The target is prophage pi2 protein 40, or possibly one domain of it.

Target sequence: MLKKVINVGGKEVAFRSSATVPRLYRAKFKRDIFKDLAKLESSYKGSKEEGEEFAIDDLEIFENVAYIMAYHADNTIPDNIDDWLDQFEMFSIYEVLPEILALWGTNLITDIDSKKNLKKVAGR

Starting minibinder sequence: NRKKELDKLYNQLDKLKKSVSKKFNEIIKELEKEAYSEAGRAELRFSKRIKVLFLRQLELMKKKVKSQ

Modelled complex:
Amino acid sequence: MLKKVINVGGKEVAFRSSATVPRLYRAKFKRDIFKDLAKLESSYKGSKEEGEEFAIDDLEIFENVAYIMAYHADNTIPDNIDDWLDQFEMFSIYEVLPEILALWGTNLITDIDSKKNLKKVAGR
Amino acid sequence: NRKKELDKLYNQLDKLKKSVSKKFNEIIKELEKEAYSEAGRAELRFSKRIKVLFLRQLELMKKKVKSQ
């Protein structure tokens, strides 16, 4: 299932995951989602700093993913992520984030398998 | 007062962390039932990785609130 409706703090919100999520993320935020995740993981593992920089940026990544998947499902939601987030009570998005990220994870694995199959057909 | 509001926020973050952890564990448990293919195992690894990263961030937020 690449689309799911999730109750977010009493509101029914549609989320959609597809191969275009990384492109939408780049178009909207001018960042690469996989580089952002790698930076998050690297900062977590090797940071000698107090983690201040790590803490500030890390929730933004998850909020950005949730917004992109909501926008992918329904392009009539606010064009500004802060305006979209303001519709929800504090932490409501984070509470359902596991379900949102599971939908995205399923799509990522499907894309990897498709690329592997295409590579086998090409004989590399 | 401010201290009472910060304690309330800390408790809300703690409840959120517990709720999110439970939901991740339920998802992971279901993925473990079907992790017989490489694709299934990869999905399981991704979910576990995301769980660790997200719960760590919630814990850092709790510490930041407590340090106020």
């Amino acid at each position: 299932m690449l689309k799911k409706v999730i109750n977010v703090g009493g509101k029914e919100v549609a989320f959609r995951s597809s191969a275009t999520v990384p492109r939408l993320y780049r178009a909207k935020f001018k960042r690469d989602i996989f580089k952002d995740l790698a930076k998050l993981e690297s900062s977590y593992k090797g940071s000698k700093e107090e983690g201040e920089e790590f803490a500030i940026d890390d929730l933004e990544i998850f909020e950005n993913v949730a917004y992109i998947m909501a926008y992918h499902a329904d392009n009539t939601i606010p064009d500004n992520i802060d305006d979209w987030l303001d519709q929800f009570e504090m932490f409501s998005i984070y509470e359902v984030l596991p379900e949102i990220l599971a939908l995205w994870g399923t799509n990522l694995i499907t894309d990897i398998d498709s690329k592997k199959n295409l590579k086998k057909v090409a004989g590399r | 007062n401010r201290k009472k509001e910060l304690d309330k926020l800390y408790n809300q973050l703690d409840k959120l962390k517990k709720s999110v952890s439970k939901k991740f564990n339920e998802i992971i448990k279901e993925l473990e039932k079907e992790a017989y293919s490489e694709a299934g195992r990869a999905e399981l690894r991704f979910s576990k990785r995301i769980k660790v990263l997200f719960l760590r961030q919630l814990e850092l937020m709790k510490k930041k609130v407590k340090s106020q």

All structures and changes in binding described here are computed predictions, not measurements.

The first trial makes the mutation L53D in helix 2 of the binder, and its predicted effect on binding is strongly unfavorable. The leucine packs against target L40 and E41, whereas the aspartate variant cannot be placed on the target with confidence. Replacing a nonpolar contact with a negative charge near a glutamate is a plausible cause. The starting design remains the parent.

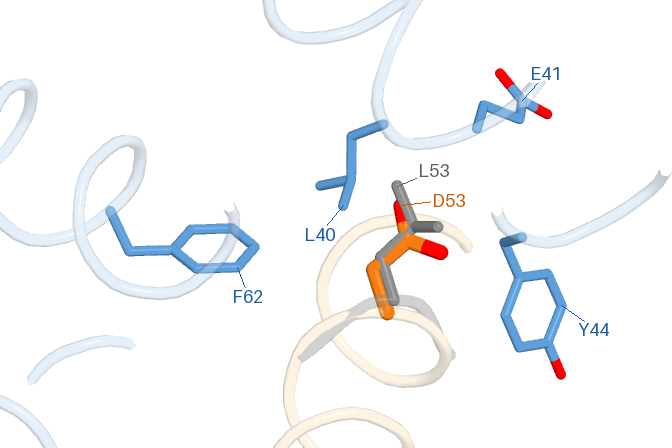
L53D, overlaid on the parent's pose, is shown with the old side chain in gray, the new one in orange and target L40, E41, Y44 and F62 in blue. These views use one predicted model apiece and draw its polar contacts as dashes; the text follows the consensus of the predictions, so the two can differ.

For the Q57A variant, in helix 2, the predicted strength of binding grows greatly. The glutamine only grazes target L40, A55, D58, L59 and F62, while alanine packs against D58 and L59. A compact, nonpolar side chain probably lets the helix seat better on this patch. The variant becomes the parent.

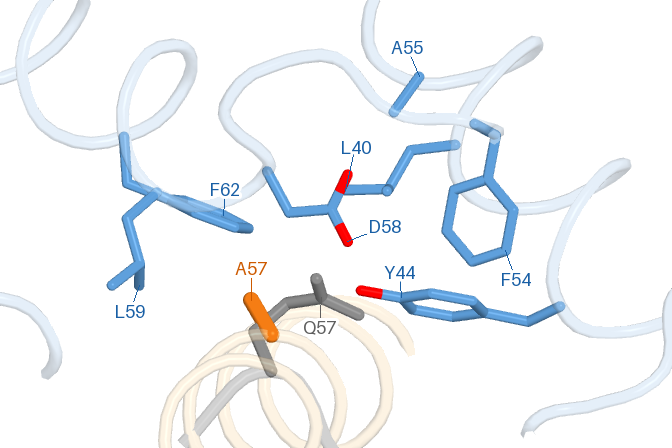
Q57A is shown with target L40, A55, D58, L59 and F62.

The S19K substitution in helix 1 is neutral with respect to predicted affinity. Serine's hydrogen bond to target E95 gives way to packing and a salt bridge with the same residue, and binder K23 gains a salt bridge to target E99. The added charge pairs may merely offset the lost hydrogen bond and the cost of shedding water. The parent is kept.

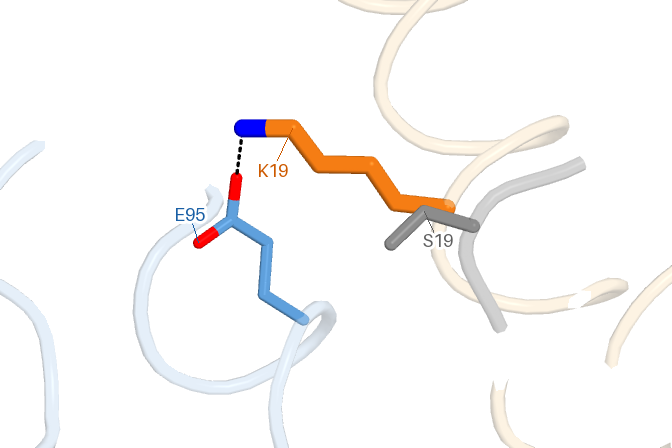
S19K is shown with target E95.

Together, S47M and L60R in helix 2 have a favorable predicted effect. The serine has no stable contact, but methionine reaches the nonpolar target residues L101 and A102. At binder position 60, leucine's contact with target F54 is exchanged for a hydrogen bond to S43, packing on Y44 and D58, and a salt bridge to D58. Either mutation could contribute, and both are carried forward.

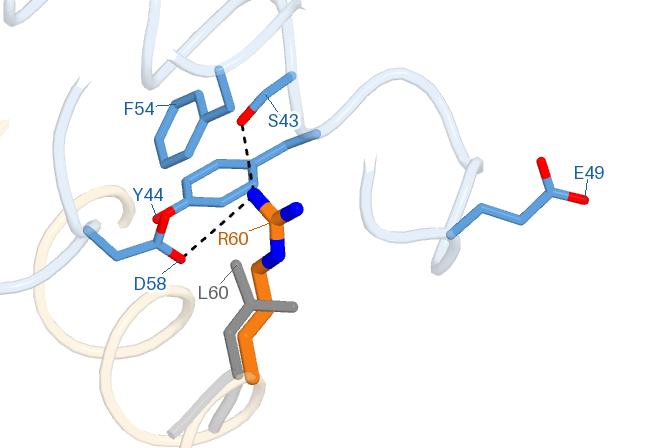
L60R is shown with target S43, Y44, F54 and D58.

With L13A in helix 1 and L53R in helix 2, modelled binding weakens sharply. Alanine still touches target F91, but the arginine retains only target L40, losing the leucine's packing on E41 and Y44 and its backbone hydrogen bond to Y44. Binder A57 and R60 also lose hydrogen bonds. This suggests that a charge of either sign fits poorly at position 53, although L13A may share the cost. Neither mutation is kept.

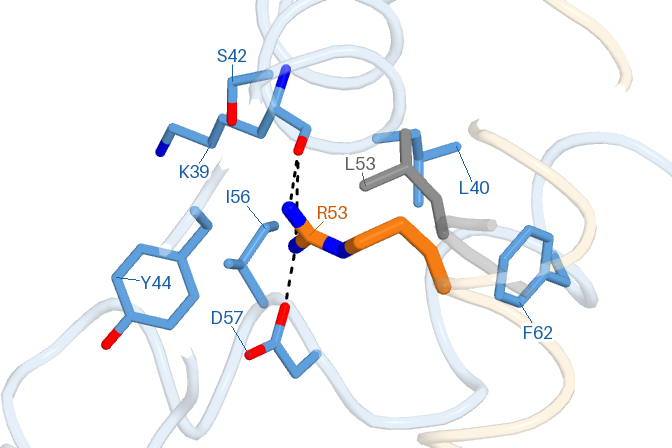
L53R is shown with target L40, Y44 and F62.

Reverting position 60 with R60L reduces predicted affinity. Leucine packs on target Y44 but cannot reproduce the hydrogen bond to S43 or the salt bridge to D58. This single mutation shows that arginine contributes in its own right, probably through those polar contacts, and R60 is retained.

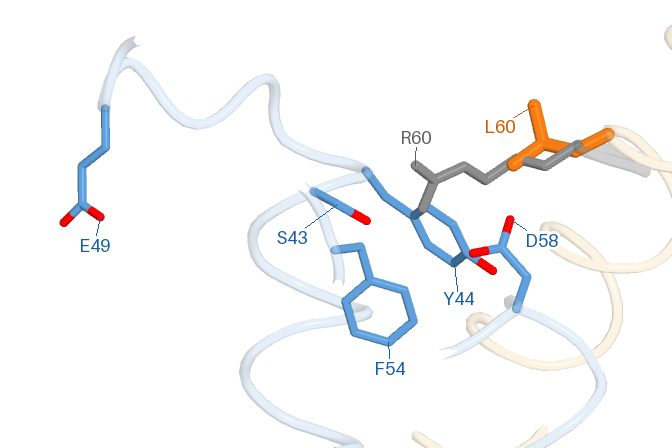
R60L is shown with target S43, Y44 and D58.

K63R and K64Y, near the end of helix 2, have essentially no net effect on predicted binding. Neither lysine has a stable contact. The arginine brushes target E52 and the tyrosine packs on target F54, but these additions seem too peripheral to matter. The parent is unchanged.

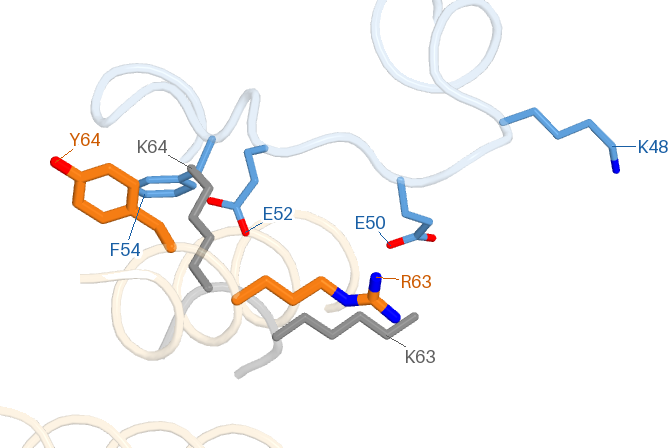
K63R and K64Y are shown with target E52 and F54.

For the E43S variant, in helix 2, binding is predicted to persist at about the same strength. Glutamate forms a hydrogen bond to target T106 and packs on T106 and I109, whereas serine only skims them and G105. The hydrogen bond thus appears dispensable, perhaps because water can replace it. The mutation is not adopted.

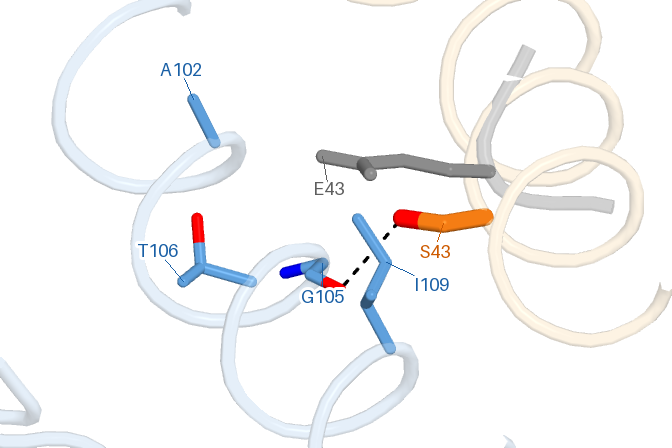
E43S is shown with target G105, T106 and I109.

Combining L16F in helix 1 with K64Y greatly reduces predicted affinity. L16 contacts target F91, Y94 and E95, but the bulkier phenylalanine touches only F91. Position 64 makes no lasting contact with either side chain. Since K64Y was tolerated alongside K63R, a poorly fitting ring at position 16 is the likelier cause. Both mutations are dropped.

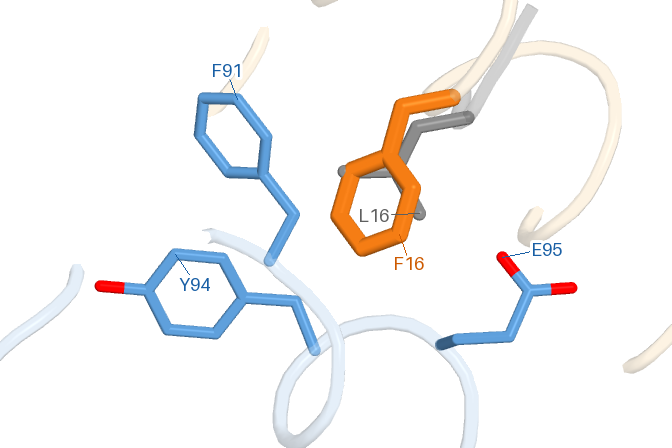
L16F is shown with target F91, Y94 and E95.

The predicted effect of F54L, in helix 2, is negligible. The binder's phenylalanine lies against a hydrophobic patch formed by target L59, F62, Y94 and L97, and leucine keeps F62 and L97. A smaller nonpolar residue seems sufficient here. The parent stays as it is.

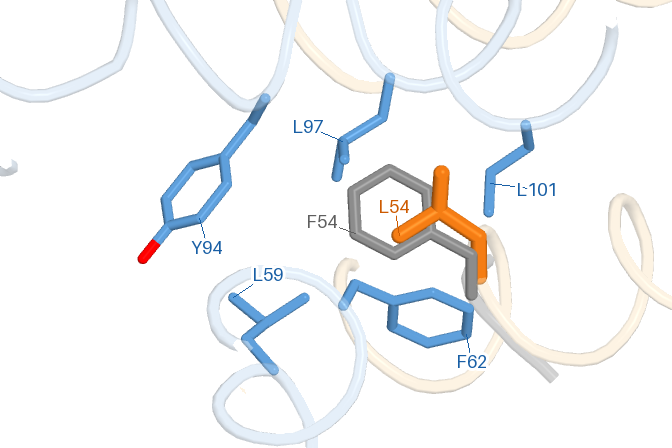
F54L is shown with target L59, F62, Y94 and L97.

When R60L is paired with K63W, the computed strength of binding falls steeply. The leucine contacts only target F54, giving up the arginine's interactions with S43, Y44 and D58. Tryptophan, like lysine, finds no stable partner, so the contacts do not explain why the loss exceeds that of R60L alone. The pair is discarded.

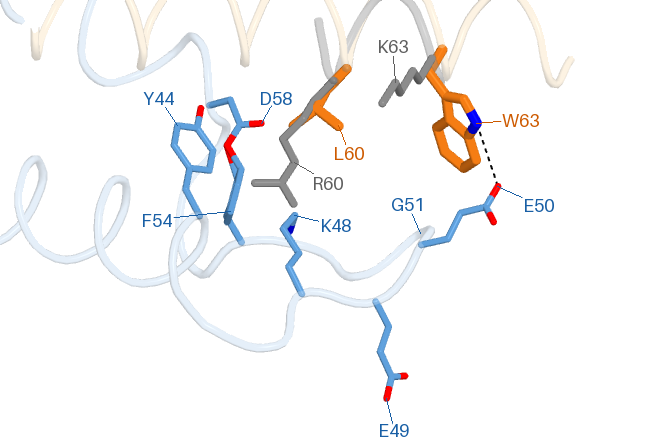
R60L and K63W are shown with target Y44, F54 and D58.

The E43R and A57V substitutions together leave predicted affinity about level. Arginine packs on target G105, T106 and I109 without the glutamate's hydrogen bond. Valine keeps the alanine's contacts and adds target L40, but binder F54 and L58 lose touch with target L59, and binder L53 loses its backbone hydrogen bond. The extra bulk may displace as much as it adds. The parent is retained.

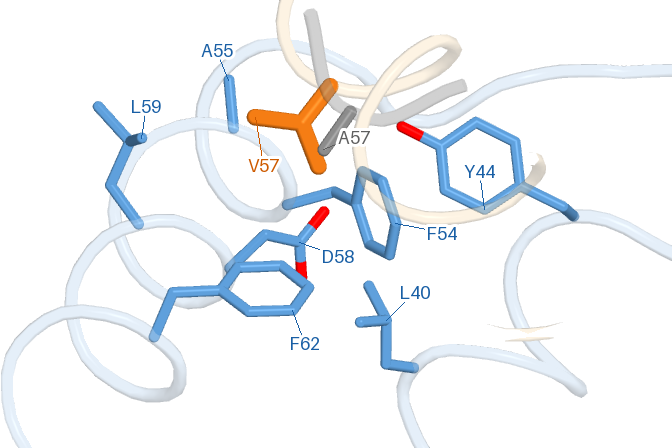
A57V is shown with target L40, Y44, D58 and L59.

K23Y and I27V, both in helix 1, are predicted to be strongly unfavorable in combination. Tyrosine still packs on target P98, but hydrogen-bonds to E99 in place of the E95 backbone, and binder S19 also loses its bond to E95. The shorter valine leaves target P98 and scarcely reaches A102. Weaker polar anchoring and thinner packing could each be responsible, and neither mutation is kept.

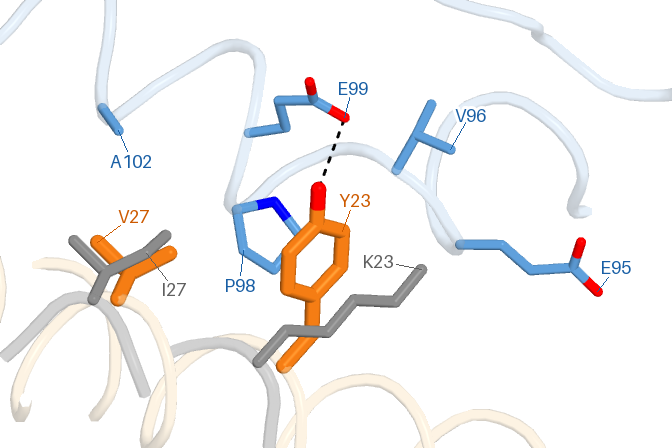
K23Y and I27V are shown with target E95, P98, E99 and A102.

For the variant with E43R and M61R, both in helix 2, predicted binding strengthens. R43 packs only on target T106, giving up the hydrogen bond and the I109 contact. R61 preserves the methionine's packing on target L59 and adds a salt bridge to target D57. Elsewhere, binder F24 gains target L101. The salt bridge is an attractive explanation, since E43R brought no gain alongside A57V, but M61R is not tested alone. This variant becomes the parent.

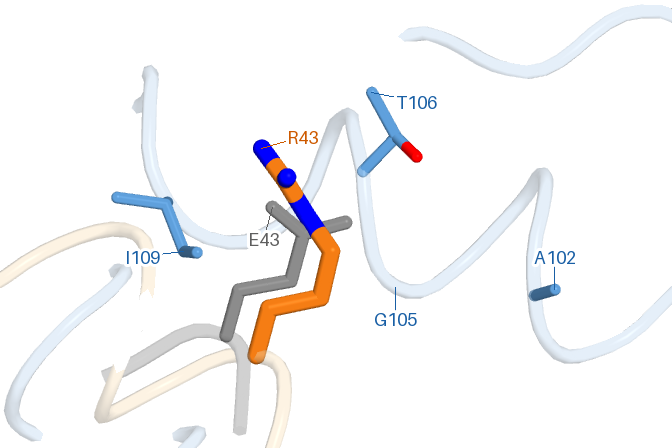
E43R is shown with target G105, T106 and I109.

F24M in helix 1 and R49L in helix 2 jointly lower predicted affinity. Methionine keeps target P98 but loses L101. Leucine packs on target E41 without the arginine's salt bridge to it or its contact with A122. Binder L53, A57 and R60 also lose interactions with target Y44, suggesting that helix 2 loosens. The two effects cannot be separated, and the parent stands.

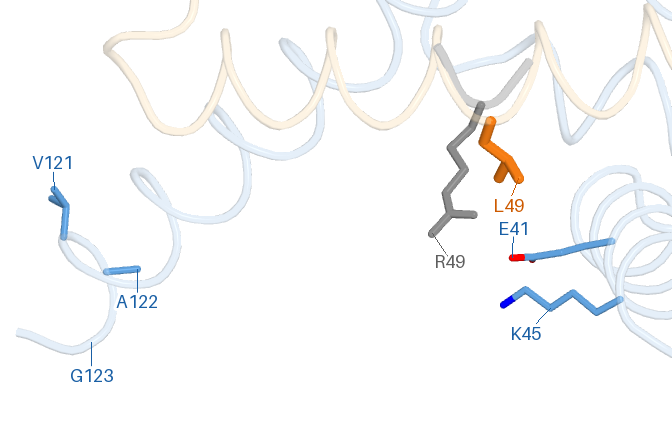
R49L is shown with target E41 and A122.

The modelled effect of F54E on binding is unfavorable. Glutamate touches target F62 and L97 but loses L59 and Y94, and several helix 1 contacts disappear. Leucine kept the same two partners in an earlier parent without penalty, so the likely problem is a charge on a hydrophobic surface. The mutation is not adopted.

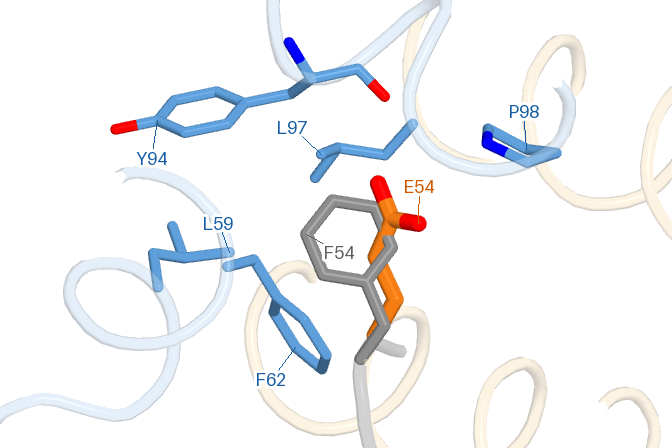
F54E is shown with target L59, F62, Y94 and L97.

With R45L and F54L in helix 2, predicted binding holds roughly steady. R45 only grazes target A122, so little is lost when its replacement makes no stable contact. L54 again packs on target F62 and L97, consistent with a need for nonpolar character more than for a ring. The parent is kept.

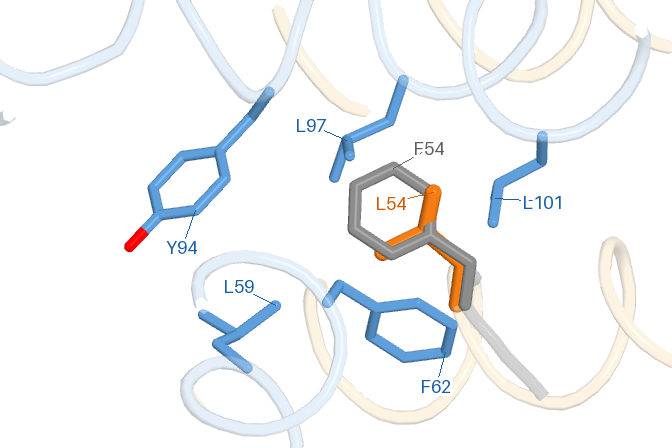
F54L is shown with target L59, F62, Y94 and L97.

The F24L and L58M substitutions, in helices 1 and 2 respectively, reduce predicted affinity. L24 retains target P98 but not L101, and M58 hardly touches target L59, against which the leucine packs. Binder I50 also loses target L37 and F62. The L101 contact vanishes without penalty in the preceding trial, so broader loss of packing is the more plausible cause. Neither mutation is retained.

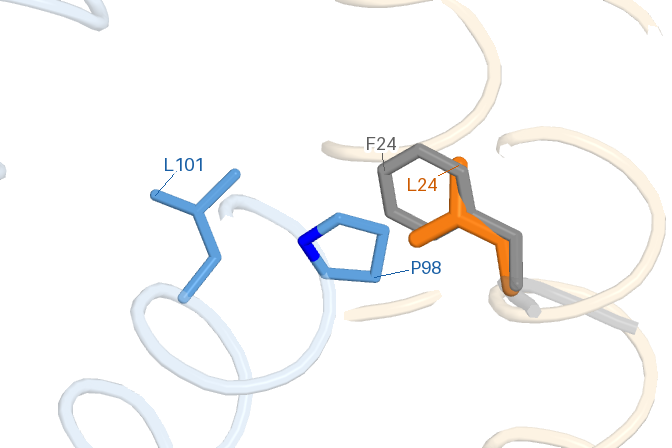
F24L is shown with target P98 and L101.

L53I and A57Q together have an unfavorable predicted effect. Isoleucine keeps target E41 and gains L40 and F62, but leaves Y44. Glutamine still packs on target D58 and L59. Both positions lose their backbone hydrogen bonds to target Y44, and binder R60 no longer packs on it. This agrees with the earlier preference for alanine at position 57, though L53I may also contribute. The parent is unchanged.

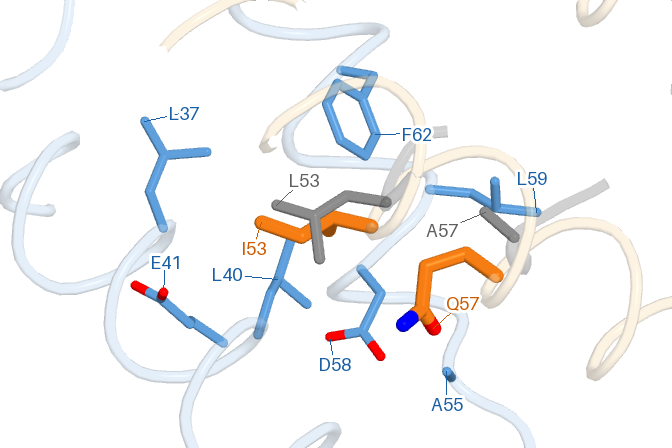
L53I and A57Q are shown with target L40, E41, D58, L59 and F62.

The best design overall carries E43R, S47M, Q57A, L60R and M61R. It has a confidently modelled interface and is predicted to bind far better than the starting design.

Final sequence: NRKKELDKLYNQLDKLKKSVSKKFNEIIKELEKEAYSEAGRARLRFMKRIKVLFLRALERRKKKVKSQ

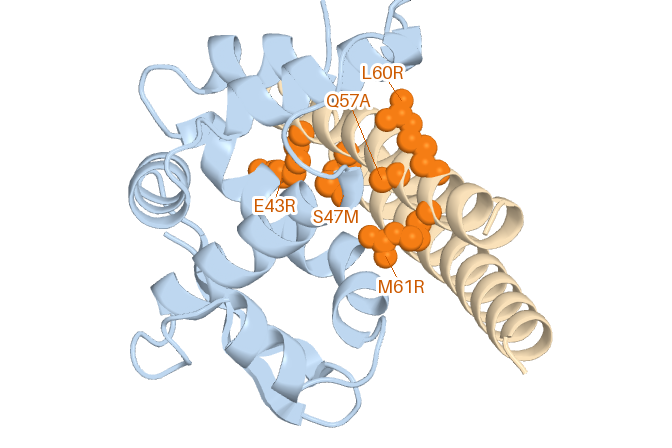
The final complex is shown with the target in pale blue, the binder in pale orange and the side chains that differ from the start as orange spheres.

For this target, the predictions favor two helices presenting a well-fitted nonpolar face. On binder helix 1, L9, L13 and L16 cover target F91, while V20, F24 and I27 cover P98, and S19 and K23 anchor to E95. On helix 2, binder F46, M47 and I50 pack along the target stretch from L101 to L108. Binder position 53 favors leucine beside target E41 and Y44, position 54 accepts phenylalanine or leucine against F62 and L97, and position 57 favors a small nonpolar residue against D58 and L59.

Around this core, the predictions favor arginines facing target acids, most clearly binder R60 with target D58 and, on evidence from paired mutations, R61 with D57 and R49 with E41. Binder position 43 is tolerant, and positions 19, 45, 63 and 64 show no benefit from the changes tried. The predictions argue against charges at binder positions 53 and 54, glutamine at 57 and leucine at 60. Less certainly, they disfavor a bulky ring at 16 and smaller side chains at 24 and 27.